Student: The target is a carrier domain-containing protein from Actinomycetes: MTTNDVLRALTPLISAHARHLPATASSALTADTRLEQDLRMDSMAIVHVLEDIEDTFGFAIPDERLAGVYTVGDLVDIVRSTSEAPERVA

The starting nanobody, numbered sequentially, is: QVQLVESGGGLVRTGGSLRLSCAASGSTVSKQPRKWYRQAPGLQREWIATILSDGLTMYASSVEGRFTGSRENEETVYLYLNNLEPEDTAVYYCEVYDSNERLNYWGQGTQVTVSS

The predicted pose of the binder on its target:
């Protein structure tokens, strides 16, 4: 699972909650794009994106990962790290 | 309740092909993404593919170009294994996320054995 694969899947989820989005439908978001400063997302919008990520990629984000979410790249890192570690049904 | 069943494994010669199935039932999981993992004896479980609810797929580099995932419907996904090699011998597991419980479920696995 590459960063670009994750970015492509994340773009529509992030775009659904951004207050300001460049008017480009193609790959305008990069790992360096800042959620608050560049996309004008408040903390509620970010929480909604995280919930959408959980549903889209099929995992629960650990609470300790929620602090330090500032860029699109931080979201990519969350997806890549949890998708590569299998979980078992308890 | 959630039930998840992998099937389609078997014995195949090098260069052969198989189609694995993953059927997950339960209203909380039917549209959820599916992930395929495999585990060879003595090795750690390896992620190989993710099939999103809309059918978009992602692959590990070790299988990209040889394996193809697809979603048949809300409950069933397939993994097509092509150009199989002995190194592909493993138990293949499907994983589904239950968004209501916020937990992942695994099936019993299906054995794939590739002979020379």
């Amino acid at each position: 699972m590459t960063t670009n694969d994750v970015l492509r899947a994340l773009t529509p989820l992030i775009s659904a909650h951004a207050r300001h989005l460049p008017a480009t439908a193609s790959s305008a978001l990069t790992a360096d794009t800042r959620l608050e400063q560049d996309l004008r997302m408040d903390s509620m919008a970010i929480v909604h994106v995280l919930e959408d990520i959980e549903d889209t990629f099929g995992f629960a984000i650990p609470d300790e990962r929620l602090a330090g979410v500032y860029t699109v790249g931080d979201l990519v890192d969350i997806v890549r790290s949890t998708s590569e570690a299998p979980e078992r049904v308890a | 309740q959630v039930q998840l069943v992998e099937s389609g494994g078997g014995l195949v010669r090098t260069g052969g092909s198989l189609r694995l199935s993953c059927a997950a039932s339960g209203s909380t999981v039917s549209k959820q993404p599916r992930k395929w993992y495999r585990q060879a004896p003595g090795l750690q479980r390896e992620w190989i593919a993710t099939i999103l609810s809309d059918g978009l797929t992602m692959y590990a580099s070790s299988v990209e170009g040889r394996f193809t995932g697809s979603r048949e419907n809300e409950e069933t996904v397939y993994l097509y294994l092509n150009n199989l090699e002995p190194e592909d011998t493993a138990v293949y597991y499907c994983e589904v996320y239950d968004s209501n419980e916020r937990l992942n479920y695994w099936g019993q696995g299906t054995q794939v054995t590739v002979s020379s």

Tutor: Every structure and binding outcome here is a computed prediction, not a measurement.

Student: What happens if the binder's proline 33 goes to leucine and tyrosine 97 to isoleucine?

Tutor: The pair is predicted to be deleterious. Pro33 in CDR1 rests on the target's Thr56, Phe57 and Gly58, and Tyr97 in CDR3 covers its Gly58, Phe59 and Ala60. The candidate has no reliable placement, and either substitution could be responsible.

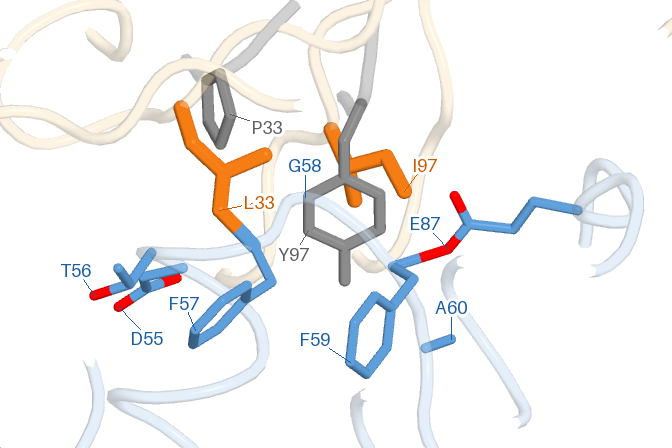
Proline 33 to leucine and tyrosine 97 to isoleucine near target Asp55 to Ala60, with old side chains gray, new ones orange and target residues blue. Here and below, any dashes link polar atoms that lie close in one sampled model; a bond that most other predictions lack is treated as absent in the text.

Student: And arginine 102 to isoleucine?

Tutor: That is predicted to be deleterious. This CDR3 arginine forms a salt bridge with the target's Glu54 and leans on its Ala60. Isoleucine has no charge to offer, which may explain why the binding mode becomes uncertain.

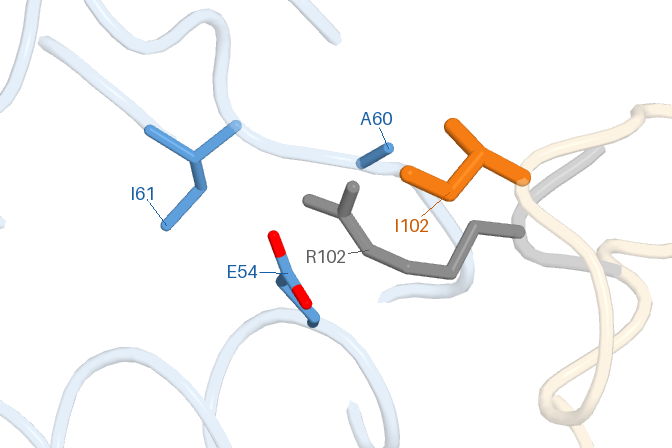
Arginine 102 to isoleucine, overlaid on the earlier pose, near target Glu54, Ala60 and Ile61.

Student: What about proline 33 to threonine?

Tutor: It is predicted to be strongly beneficial, and becomes the working design. Proline only packs here, whereas threonine, with its hydroxyl, hydrogen-bonds to the backbone of the target's Thr56. The binder's Gln44 and Arg45 also gain contacts with the target's tail at Pro86, Glu87 and Val89, though Lys35 and Asn104 lose hydrogen bonds to target Phe57 and Gly58, respectively.

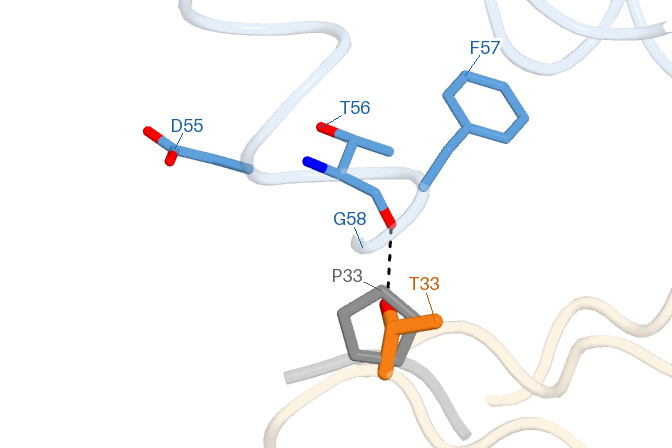
Proline 33 to threonine beside target Asp55 to Gly58.

Student: Threonine 50 to alanine, with tyrosine 97 to methionine?

Tutor: Together they are predicted to be strongly deleterious, leaving no dependable pose. Methionine removes the flat ring lying on target Gly58 to Ala60. Thr50 in CDR2 has no consistent target contact, but might support the binder's fold, so the cause stays open.

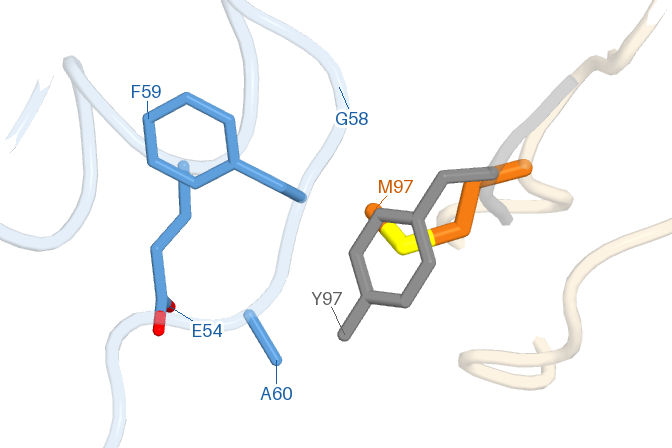
Tyrosine 97 to methionine, overlaid on the earlier pose, near target Glu54 and Gly58 to Ala60.

Student: How about tyrosine 59 to tryptophan and serine 99 to glutamate?

Tutor: This candidate is predicted to be markedly deleterious. Tyr59 in CDR2 makes a main-chain hydrogen bond with the target's Met1, which tryptophan only grazes. Ser99 in CDR3 hydrogen-bonds to the target's Asp55, where glutamate sets acid against acid. Both could hurt, and the tail contacts of the binder's Gln44 and Arg45 recede too.

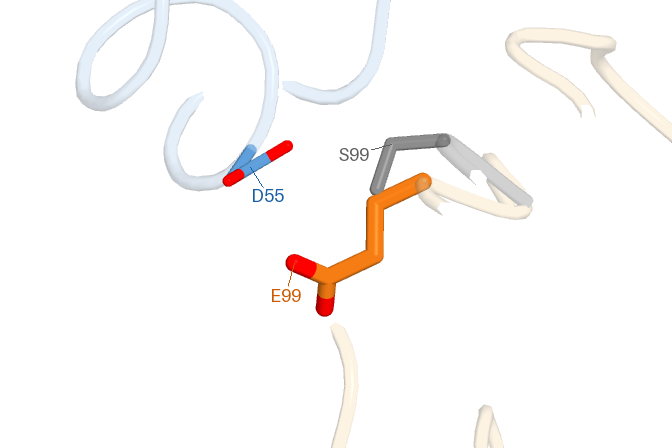
Serine 99 to glutamate beside target Asp55.

Student: Threonine 33 to phenylalanine?

Tutor: A strongly deleterious effect is predicted. The ring cannot reproduce threonine's hydrogen bond to the target's Thr56 and may be too bulky so near the backbone. No convincing complex emerges.

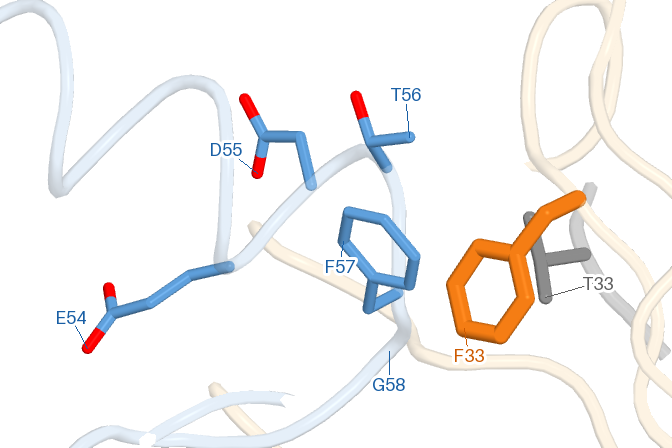
Threonine 33 to phenylalanine near target Glu54 to Gly58.

Student: What does lysine 35 to tryptophan do?

Tutor: It is predicted to be highly deleterious. Lys35 in CDR1 hydrogen-bonds to the backbone of the target's Gly58. A broad, rigid indole probably cannot stand in for that slender donor, and the binder's placement becomes doubtful.

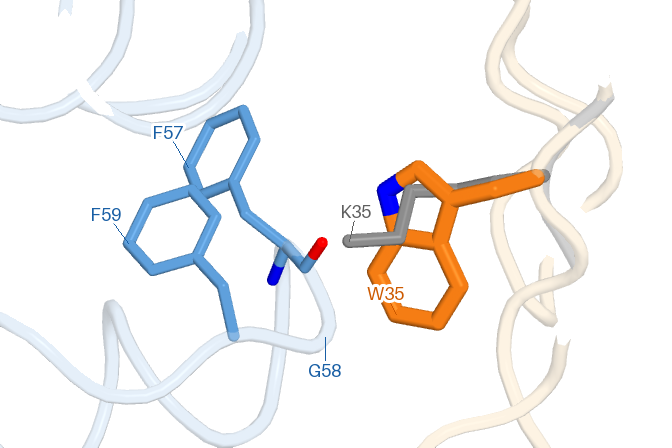
Lysine 35 to tryptophan, overlaid on the earlier pose, near target Phe57 to Phe59.

Student: And glutamate 95 to leucine?

Tutor: This substitution is predicted to be beneficial, and joins the working design. Glu95, at the base of CDR3, just brushes the target's Gly58, and leucine makes no lasting contact, so contacts don't explain the gain. Perhaps it helps to remove a charge that is costly to shield from water.

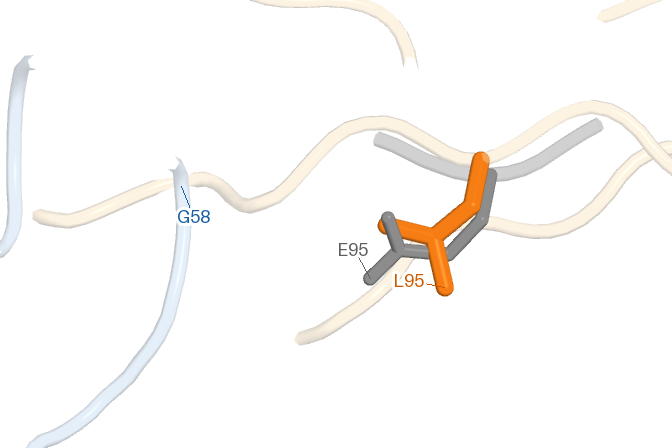
Glutamate 95 to leucine near target Gly58.

Student: Leucine 52 to isoleucine, plus tyrosine 97 to arginine?

Tutor: The combination is predicted to be strongly deleterious, with no trustworthy pose. Leu52 in CDR2 sits against the target's Thr56, and isoleucine branches closer to the backbone. Arginine replaces the ring over target Gly58 to Ala60 with a flexible, charged chain. Their effects can't be separated.

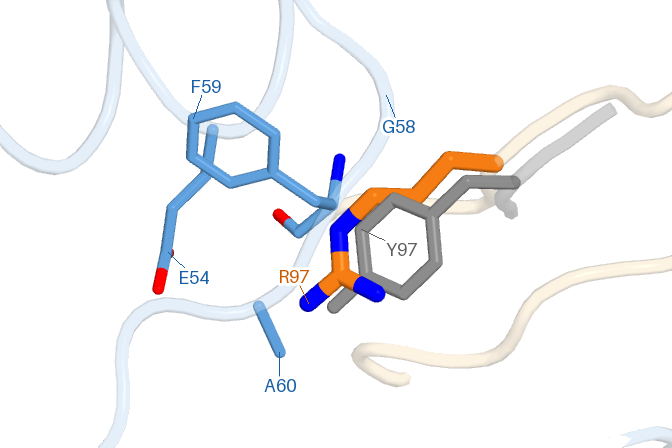
Tyrosine 97 to arginine near target Glu54 and Gly58 to Ala60.

Student: What about methionine 58 to asparagine?

Tutor: That is predicted to be very deleterious. Met58 in CDR2 nestles among the target's Met1, Asp5 and Phe57. Asparagine is shorter and polar, probably a poor filler for this largely hydrophobic site, and the complex is left unresolved.

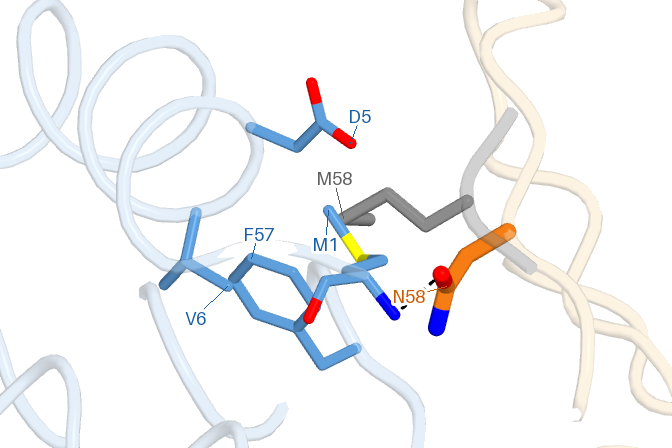
Methionine 58 to asparagine near target Met1, Asp5, Val6 and Phe57.

Student: Threonine 33 to glycine?

Tutor: The prediction is strongly deleterious. Glycine makes a main-chain hydrogen bond with the target's Asp55, but gives up threonine's bond to Thr56 and its packing on Phe57. The binder's Lys35 also lets go of target Gly58. A new salt bridge from binder Arg102 to target Asp63 apparently doesn't compensate.

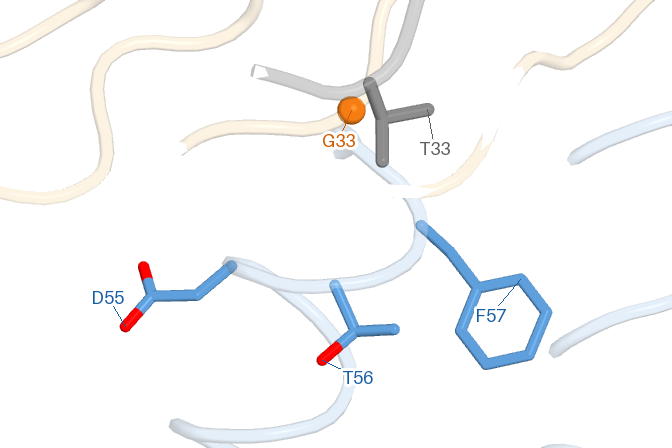
Threonine 33 to glycine beside target Asp55 to Phe57.

Student: How does lysine 35 to histidine fare?

Tutor: It is predicted to be strongly deleterious, and yields no settled pose. Histidine can donate a hydrogen bond, but it is shorter and mostly uncharged, so it may not hold the target's Gly58 backbone as lysine does.

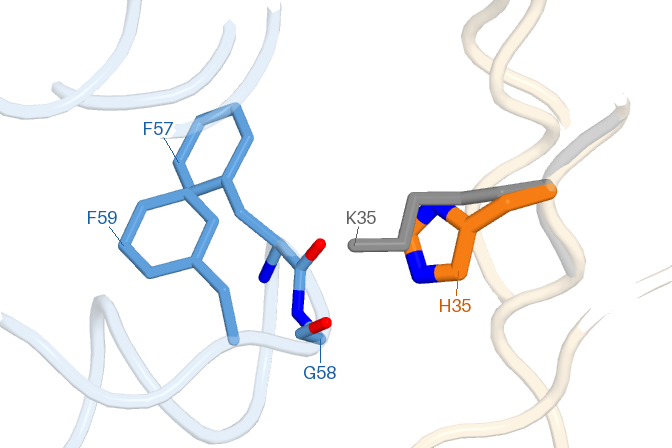
Lysine 35 to histidine, overlaid on the earlier pose, near target Phe57 to Phe59.

Student: Serine 99 to tyrosine, with arginine 102 to glycine?

Tutor: These are predicted to be severely deleterious together. Serine's small hydroxyl, bonded to the target's Asp55, gives way to a large ring, and the side chain pairing with its Glu54 disappears. Either could explain why the binder finds no clear position.

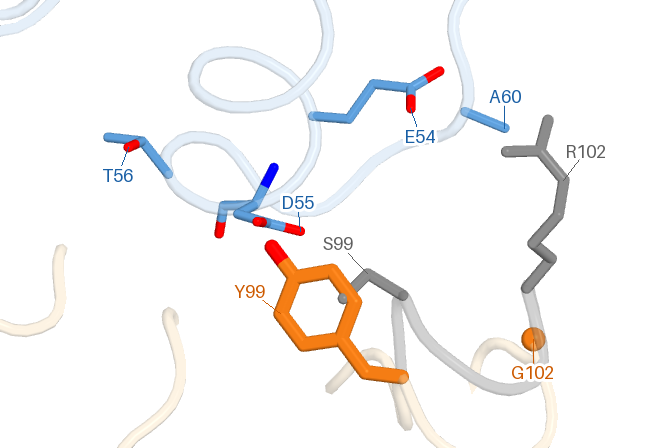
Serine 99 to tyrosine and arginine 102 to glycine, overlaid on the earlier pose, near target Glu54 to Thr56 and Ala60.

Student: And leucine 56 to valine?

Tutor: That is predicted to be neutral, so the working design keeps leucine. Leu56 in CDR2 touches the target's Ala9, while the shorter valine has no regular partner. That contact seems to contribute little.

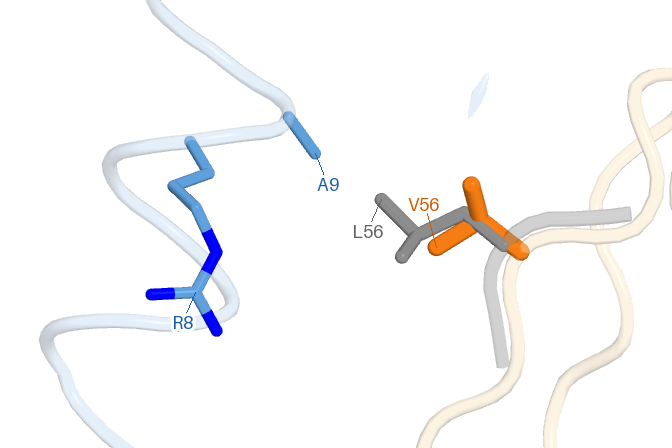
Leucine 56 to valine near target Arg8 and Ala9.

Student: Arginine 102 to tyrosine?

Tutor: It is predicted to be strongly deleterious, with the pose again in doubt. Tyrosine is large and can hydrogen-bond, but cannot form arginine's salt bridge with the target's Glu54, which suggests that charge matters here.

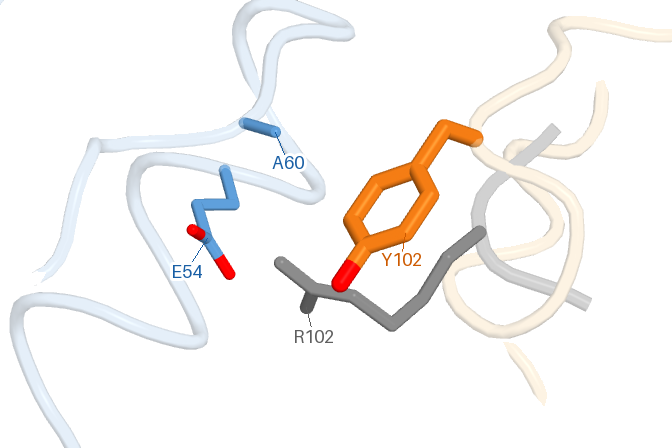
Arginine 102 to tyrosine near target Glu54 and Ala60.

Student: What about leucine 56 to phenylalanine and tyrosine 97 to phenylalanine?

Tutor: The pair is predicted to be beneficial, and both enter the working design. The binder's Phe56 trades the target's Ala9 for Asp5 and Arg8, on the same helix. Phe97 sheds the hydroxyl yet still covers target Gly58 to Ala60, and binder Arg102 gains packing on that alanine. Neither substitution appears alone, so neither can take the credit.

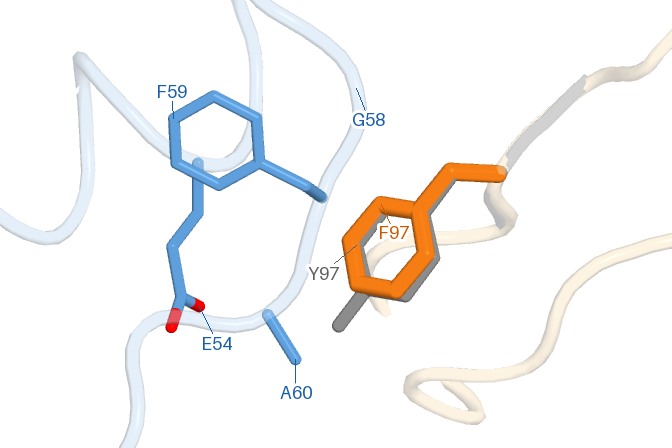
Tyrosine 97 to phenylalanine near target Glu54 and Gly58 to Ala60.

Student: Lysine 35 to glutamine, with arginine 102 to histidine?

Tutor: This candidate is predicted to be strongly deleterious. Glutamine hydrogen-bonds to the backbone of the target's Phe57 as well as Gly58, and histidine still reaches its Glu54, but with a hydrogen bond in place of the salt bridge. The binder's Gln44 and Arg45 also lose tail contacts. Hydrogen bonding may be no substitute for the positive charges, though the two effects are entangled.

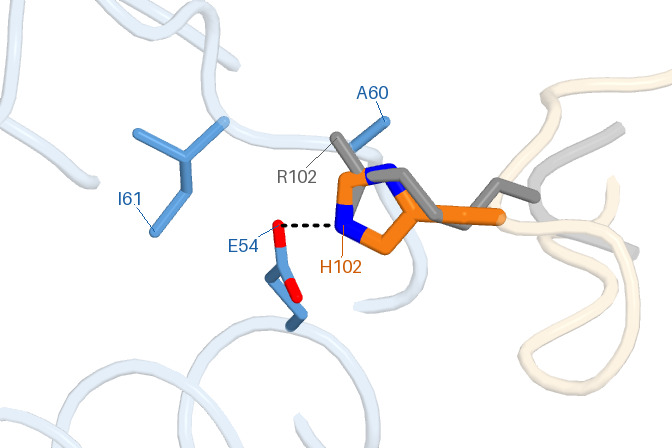
Arginine 102 to histidine near target Glu54, Ala60 and Ile61.

Student: Which design comes out best overall?

Tutor: The one carrying proline 33 to threonine, glutamate 95 to leucine, leucine 56 to phenylalanine and tyrosine 97 to phenylalanine. It is predicted to be far better than the start, with a confidently modelled interface.

Its sequence is: QVQLVESGGGLVRTGGSLRLSCAASGSTVSKQTRKWYRQAPGLQREWIATILSDGFTMYASSVEGRFTGSRENEETVYLYLNNLEPEDTAVYYCLVFDSNERLNYWGQGTQVTVSS

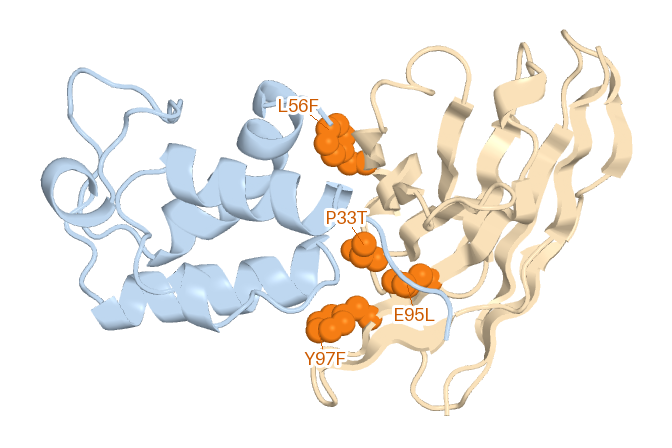
The whole final complex, with the target pale blue, the binder pale orange and side chains that differ from the start as orange spheres.

Student: So what does this target want from a binder?

Tutor: The predictions favor a close fit to the target's Glu54 to Ala60 stretch. Its exposed backbone suits a small hydrogen-bonding threonine at binder position 33 and a long, charged lysine at 35. Its acidic Glu54 and Asp55 suit arginine at 102 and serine at 99.

Around these, the predictions favor an aromatic ring at binder position 97, methionine at 58 against target Met1 and Phe57, and leucine over glutamate at 95. Phenylalanine at 56 fits the target's first helix, though its own contribution is unknown. The framework's Tyr37, Gln44, Arg45 and Trp106 hold the target's tail, but no substitution tests them.

The predictions disfavor glycine or a bulky ring at binder position 33, rings at 35, a short polar residue at 58 and loss of the charge at 102. An acid at 99 and non-aromatic residues at 97 also look risky, although those appear only in paired substitutions.